Researcher: The target is a DUF4145 domain-containing protein from Pseudomonas: MPYVQLNHDFTKFIDPELYASVLDKKDDGDSVLRLQLICERFLSVYLKERIAPENIEFFTTGKGKGAEILRHFNERLTTAVASGLPAELARPLKHLNKIRNDFAHNLDYEIKDVDMNKYFELVDSFTVDVGTPYGFEGNVKDFQIHGDGKITKASDSFQAGFTAATYVLMTKAGIWLVNDLNKREQLNVGGPLQ

The starting nanobody, numbered sequentially, is: EVQLVESGGGVVQPGGSLRLSCAASGFTFSLYSMYWYRQAAGIERELIASINSGGRTFYVDSVKGRFTISRDNSENTMYLQMNSLRAEDTGLYYCASRRPLLSDFVVPPPDYWGQGTLVTVSS

Predicted structure:
């Protein structure tokens, strides 16, 4: 049940311009870092929807304008999983974060084909109900990025592959979140608990 | 049975114009995204233009400003108006279609393909 009128917070992780800007980078590590930052935006949106407003203070770090829900990607991910994020969505997020950490801790680290192929498999394994029989069917490795008069195959480079796969993942994540919010609303429509 | 049938190919001089048509049947045309691909000798098919169900278009840089994709949902037909043709535009032009999409940015391969129509630009 995705729709054009989704909450503006969802555009923070599904805006194509964010992903097009990653394709302008020439460094794999910088590309993965930026993609991981986009995924953190999704996790922040998810946590804001899951944590009751009266409980936010127990998950907030820092003060004033520096306050944020948790601090590190892994804290946000594990808390999201504990709050009901499906394992099939969590696994590719964890994999992407591992690769980002490998770049941060090893000057000589290089992405291998097996790392990207694993990411493709994890992203493909996460499925969502789109309300139609269509959507992101197929293997993301065969997908193409259509931007600004250029066509980039997901298979053309590690940068292209991670960009395409992460966009697909975040689009599916947004759809999943809308469906999840719909279910929670439907469960509450029946009135007070008896 | 899905069918996509291209027509309008032919031989033209550089600077000339052609209009390609793609007649579609076997699916709800108005809901599908439609595509023109081009294949030059020895090269893989490449997307050159697309039009989604809402009429939003995409063009690769090499044809932008010269080619115009359009659709007529009442006739189940997509068109490609090709102006200012160049020798490098020579190739087989394929019509393709795909089920409704969530996004026009990261795009799976088309579901259905036509047979292709030959365009030759030569002096």
């Amino acid at each position: 049940m995705p729709y054009v009128q989704l909450n503006h917070d969802f555009t923070k992780f599904i805006d194509p311009e964010l992903y097009a800007s990653v394709l302008d980078k020439k460094d794999d590590g910088d590309s993965v870092l930026r993609l991981q930052l986009i995924c953190e935006r999704f996790l922040s949106v998810y946590l804001k929807e899951r944590i009751a407003p009266e409980n936010i203070e127990f998950f907030t770090t820092g003060k004033g304008k520096g306050a944020e829900i948790l601090r590190h990607f892994n804290e946000r991910l594990t808390t999201a999983v504990a709050s009901g994020l499906p394992a099939e969505l969590a696994r590719p997020l964890k994999h992407l974060n591992k690769i980002r950490n490998d770049f941060a801790h090893n000057l000589d680290y290089e992405i291998k084909d097996v790392d990207m192929n694993k990411y493709f498999e994890l992203v493909d394994s996460f499925t969502v109900d789109v309300g139609t029989p269509y959507g992101f069917e197929g293997n993301v490795k065969d997908f193409q990025i259509h931007g600004d008069g250029k066509i980039t195959k997901a298979s053309d480079s590690f940068q292209a592959g991670f960009t395409a796969a992460t966009y697909v993942l975040m689009t599916k994540a947004g759809i999943w979140l809308v469906n999840d919010l719909n279910k929670r609303e439907q469960l509450n429509v029946g009135g007070p608990l008896q | 049975e899905v069918q996509l049938v291209e027509s309008g190919g032919g031989v033209v001089q550089p600077g000339g114009s052609l209009r390609l048509s793609c007649a579609a049947s076997g699916f709800t045309f108005s809901l599908y995204s439609m595509y023109w691909y081009r294949q030059a000798a020895g090269i893989e098919r490449e997307l050159i233009a697309s039009i989604n169900s809402g009429g939003r278009t995409f063009y690769v840089d090499s044809v932008k400003g010269r080619f115009t994709i359009s659709r007529d949902n009442s006739e189940n037909t997509m068109y490609l108006q090709m102006n200012s043709l160049r020798a490098e535009d020579t190739g087989l032009y394929y019509c393709a279609s795909r089920r409704p999409l969530l996004s026009d940015f990261v795009v799976p391969p088309p579901d259905y393909w036509g047979q292709g129509t030959l365009v030759t630009v030569s002096s």

Modeller: All structures and changes in binding here come from computation, not measurement.

Researcher: What does P to L at position 100, in the binder's CDR3 loop, do?

Modeller: The proline rests against target Y134. Predicted affinity rises, making this the best design so far. Leucine only grazes target G135, and binder R99 loses its salt bridge to target E137, so the contacts don't explain the gain.

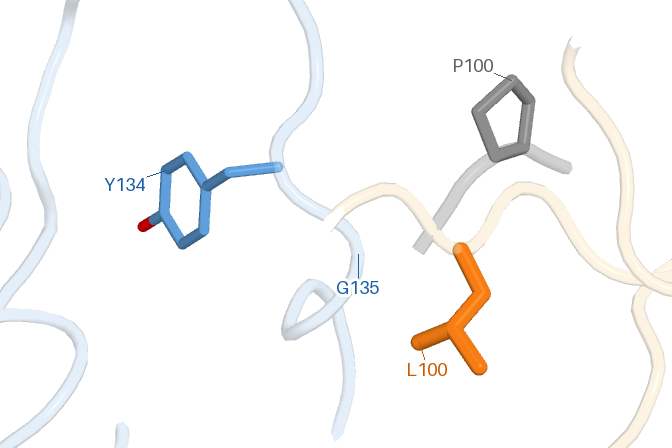
P to L at position 100, with the old side chain gray, the new one orange, and target Y134 and G135 blue. Throughout, dashed lines are the polar contacts of just the one model drawn; a bond that most other predictions lack is treated as absent in the text.

Researcher: Keeping L100, what about D to F at position 104?

Modeller: The aspartate only brushes target H146. This design is a much poorer predicted binder. Phenylalanine makes no more contact, and binder L102 leaves target I175. Removing the charge may upset the loop itself.

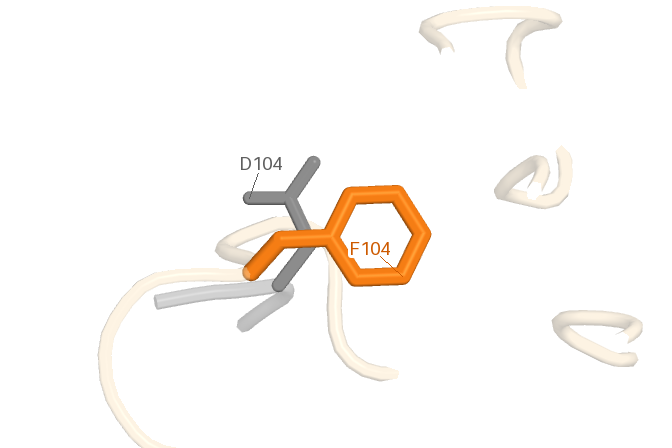
D to F at position 104, with no target residue near enough to draw.

Researcher: And S to F at position 103?

Modeller: Serine sits against target Y167 and hydrogen-bonds to it. Predicted affinity falls sharply. The ring reaches target F136, Y167 and T171, but the hydrogen bond is gone, and the site may suit a small side chain.

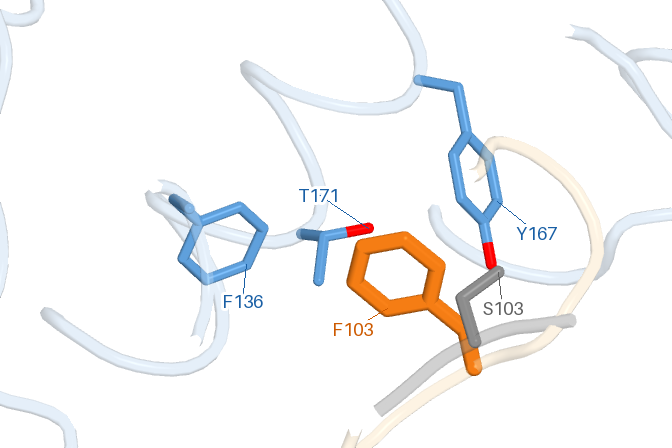
S to F at position 103, beside target F136, Y167 and T171.

Researcher: How about R to V at position 98 with V to L at position 107?

Modeller: R98 hydrogen-bonds to the backbone of target E137, while V107 pairs backbones with target Q144 and leans on H146. Together the substitutions are expected to hurt badly. Leucine keeps valine's contacts, but V98 has no stable partner, and binder L102 and S103 lose some packing. Either substitution could be responsible.

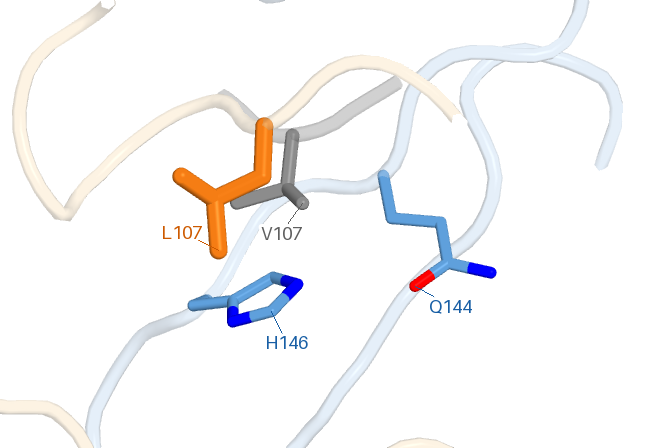
V to L at position 107, with target Q144 and H146.

Researcher: What if the only substitution is V to T at position 107?

Modeller: Valine's side chain lies against target H146. Predicted affinity decreases. Threonine retains the contacts and adds a hydrogen bond to that histidine, while binder F58 loses touch with target G147. The new bond may not repay the cost of taking a hydroxyl out of water.

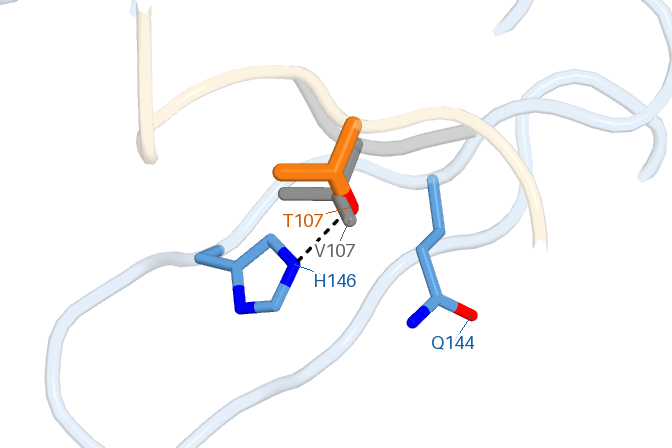
V to T at position 107, with target Q144 and H146.

Researcher: And R to T at position 99?

Modeller: In the best design so far, R99 just skims target P133 and G135. The substitution is predicted to diminish binding. Threonine makes no lasting target contact, perhaps because it is too short.

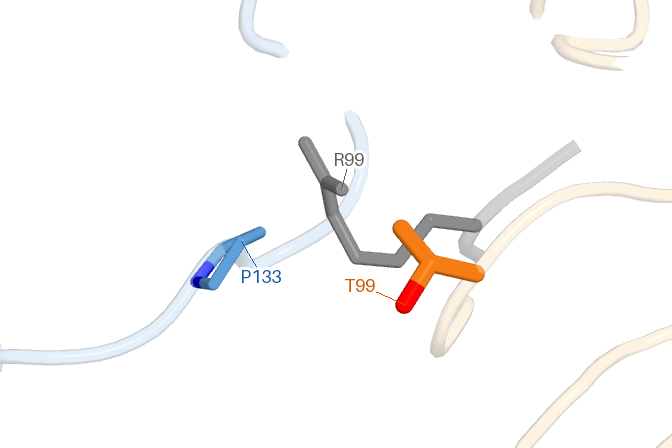
R to T at position 99, near target P133.

Researcher: What about R to Y at position 98 plus S to T at position 103?

Modeller: The old residues hydrogen-bond to the target's E137 backbone and Y167, respectively. Predicted affinity falls steeply. Threonine preserves serine's contacts, whereas tyrosine only grazes target Q144 and H146. Binder R99 regains its salt bridge, but F105 loses target A20. Arginine's loss or threonine's extra methyl might shift the loop.

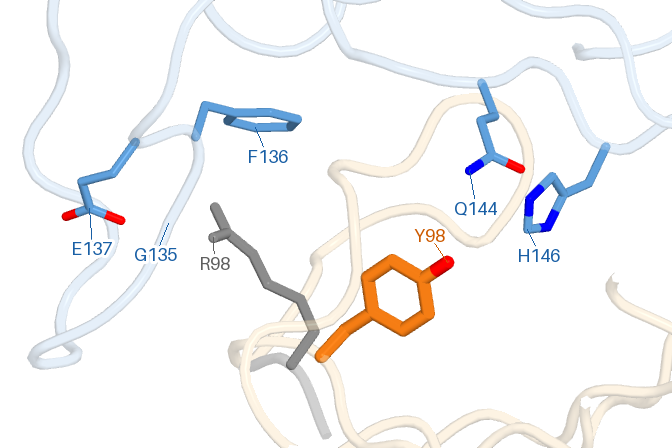
R to Y at position 98, among target G135, F136, E137, Q144 and H146.

Researcher: How does R to M at position 99 fare?

Modeller: The arginine lightly touches target P133 and G135. Predicted affinity is essentially unchanged, so R99 stays. Methionine brushes target residues T132 through G135, suggesting that a long neutral chain can stand in here.

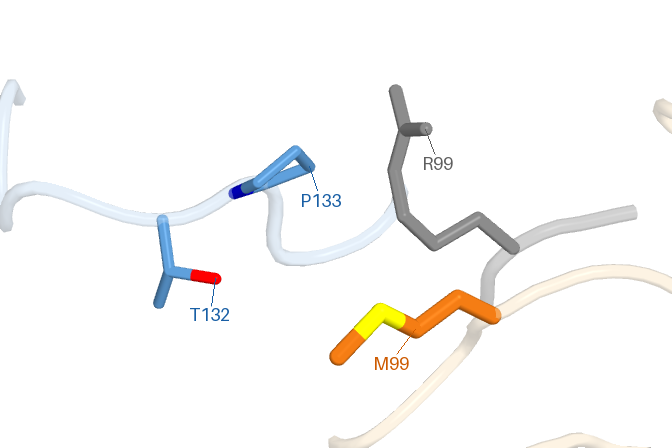
R to M at position 99, near target T132 and P133.

Researcher: And F to S at position 105?

Modeller: Phenylalanine nestles among target P16, Y19, A20, I145 and Y167, and pairs backbones with H146. The substitution is expected to hurt greatly. The binder can no longer be placed reliably, probably because a small polar residue cannot fill that hydrophobic pocket.

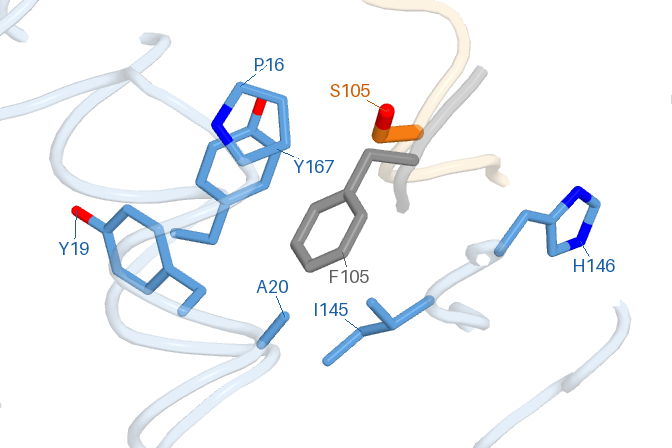
F to S at position 105, with target P16, Y19, A20, I145, H146 and Y167.

Researcher: What happens with P to K at position 108?

Modeller: Proline lies against target F143. The result is a far poorer predicted binder. Lysine keeps that contact, reaches target G135 and forms a salt bridge with E137. Losing proline's rigidity may outweigh these additions.

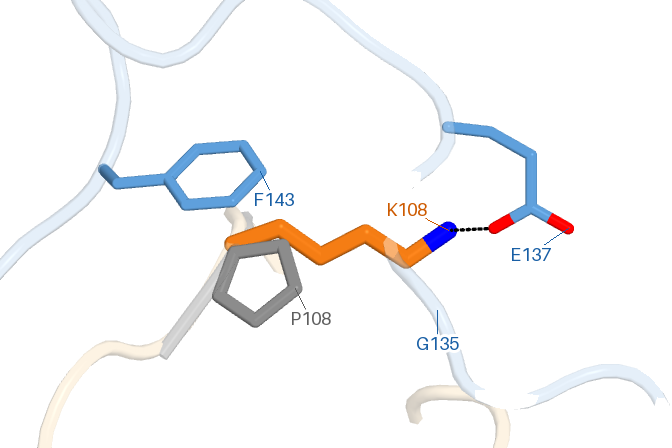
P to K at position 108, beside target G135, E137 and F143.

Researcher: And R to K at position 99 with V to T at position 107?

Modeller: R99 skims target P133 and G135, and V107 engages target Q144 and H146. Predicted affinity falls. Lysine finds no steady partner, and threonine again hydrogen-bonds to the histidine. Threonine alone is also unfavorable, so lysine's share is unclear.

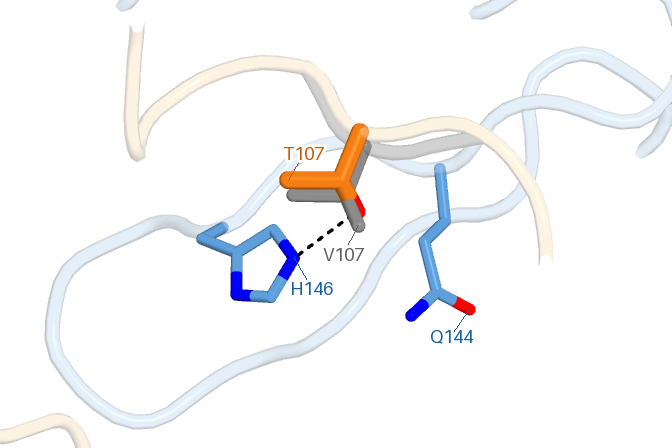
V to T at position 107, next to target Q144 and H146.

Researcher: What does L to F at position 102 do?

Modeller: Leucine contacts target Y134, T171 and I175. This is predicted to boost binding, and becomes the best design so far. Phenylalanine holds Y134 and I175, binder R99 gains hydrogen bonds to target T132 and the P133 backbone, and binder L100 meets target F136. The ring may fit this hydrophobic patch better and settle its neighbors.

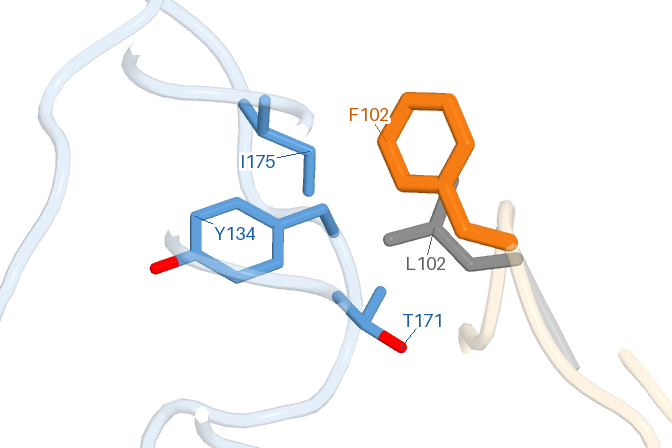
L to F at position 102, with target Y134, T171 and I175.

Researcher: With L100 and F102 in place, what about V to T at position 107?

Modeller: Valine still engages target Q144 and H146. Predicted affinity decreases sharply. The extra hydrogen bond forms, but binder L47, F58 and V60 lose contact with target H146, G147 and I151, respectively. A polar group here may disturb the adjoining interface.

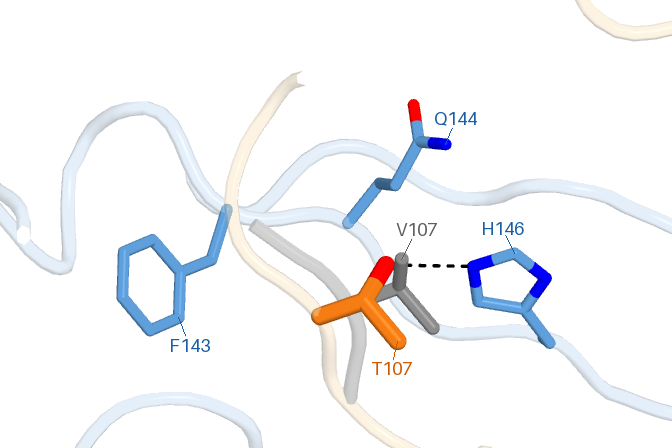
V to T at position 107, with target F143, Q144 and H146.

Researcher: And D to F at position 104 on this background?

Modeller: Aspartate still has only a glancing contact with target H146. The substitution is expected to hurt severely. The ring merely brushes target P16 and H146, while binder R98 gains a bond to the target's E137 backbone. These contacts don't explain the loss.

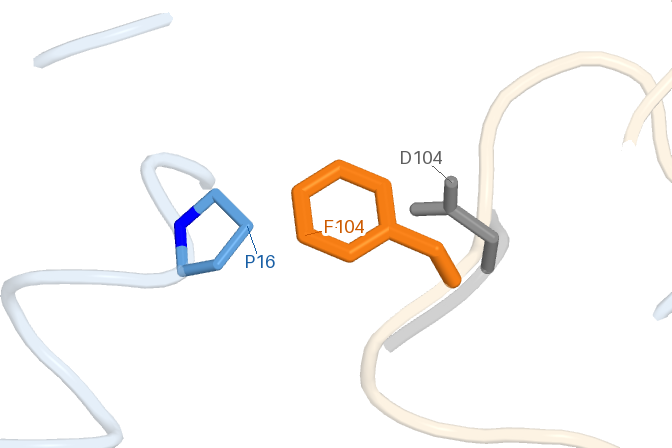
D to F at position 104, near target P16.

Researcher: What about combining D to F at position 104 and V to T at position 107?

Modeller: Both old residues meet target H146, aspartate only faintly, and valine also bonds to target Q144. This is a much poorer predicted binder. Phenylalanine hardly engages, threonine adds its hydrogen bond, and binder F58 loses target G147. Neither substitution appears to offset the other.

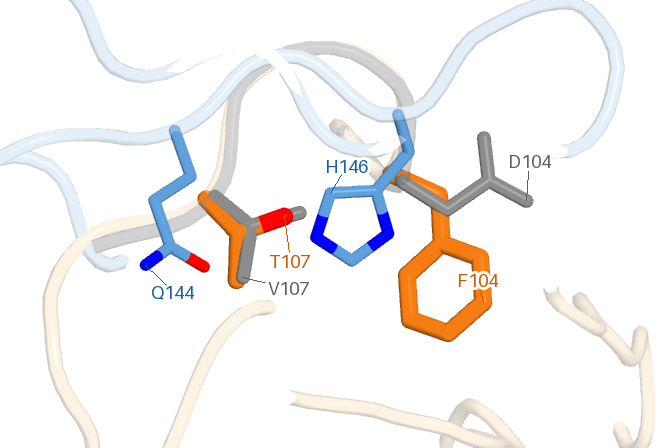
V to T at position 107 and D to F at position 104, with target Q144 and H146.

Researcher: And R to F at position 99 with P to R at position 109?

Modeller: R99 now hydrogen-bonds to target T132 and the P133 backbone, while P109 rests on target D142 and F143. Predicted affinity falls a long way, and no dependable binding arrangement emerges. Lost hydrogen bonds, lost loop stiffness or both could be the cause.

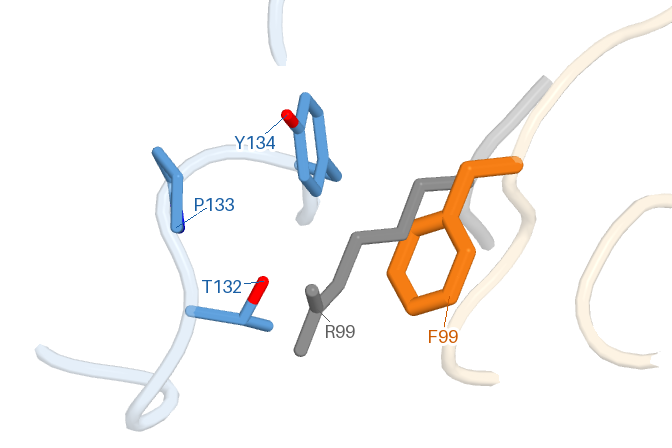
R to F at position 99, near target T132, P133 and Y134.

Researcher: What about R to N at position 98 with D to F at position 104?

Modeller: Here R98 hydrogen-bonds to the backbone of target G135, and D104 grazes target H146. Predicted affinity increases, and both substitutions are kept. N98 has no stable target contact, and F104 only grazes the histidine. However, binder R99 now pairs backbones with target G135, and F102 adds target F136 and T171, though binder F58, L100 and S103 lose some packing.

Perhaps R98 and D104 balance each other's charge, since every design removing just one fares badly. That remains an inference, as N98 never appears alone.

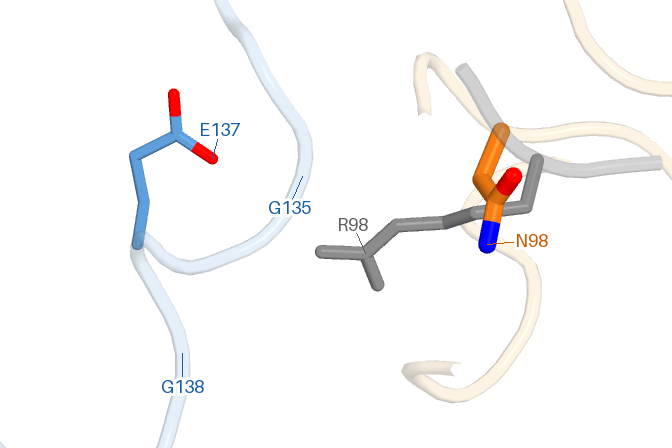
R to N at position 98, near target G135, E137 and G138.

Researcher: Which design is best overall?

Modeller: The one carrying N98, L100, F102 and F104, a far better predicted binder than the start, with a confidently modelled interface: EVQLVESGGGVVQPGGSLRLSCAASGFTFSLYSMYWYRQAAGIERELIASINSGGRTFYVDSVKGRFTISRDNSENTMYLQMNSLRAEDTGLYYCASNRLLFSFFVVPPPDYWGQGTLVTVSS

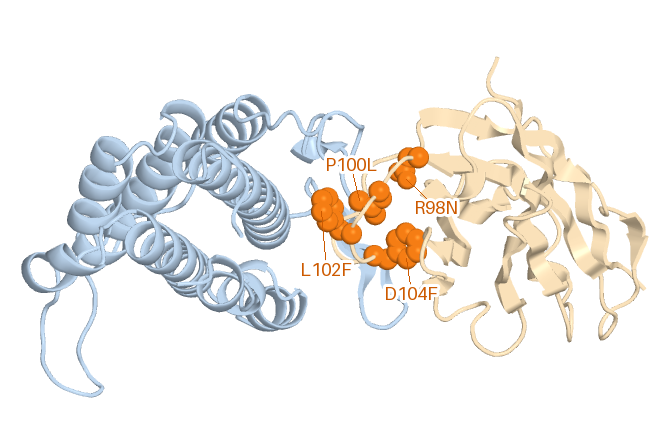
The final complex, with the target pale blue, the binder pale orange and the substituted side chains as orange spheres.

Researcher: What does this target want from a binder?

Modeller: The predictions favor a largely hydrophobic CDR3, with aromatic F105 in the pocket around target Y19 and Y167, aromatic F102 against target Y134 and I175, and aliphatic L100 and V106 on target F136. They favor nonpolar V107 along the target's Q144 strand, and prolines 108 and 109 over target F143. Outside that loop, binder L47, F58 and V60 cover target I151, and binder E44 pairs with target K153, though no substitution probes them.

Position 99 seems to suit a long side chain, and position 103 a small one. The predictions argue against shrinking F105, placing threonine at 107, or removing only one of the charges at 98 and 104. An added hydrogen bond or salt bridge does not by itself raise predicted affinity.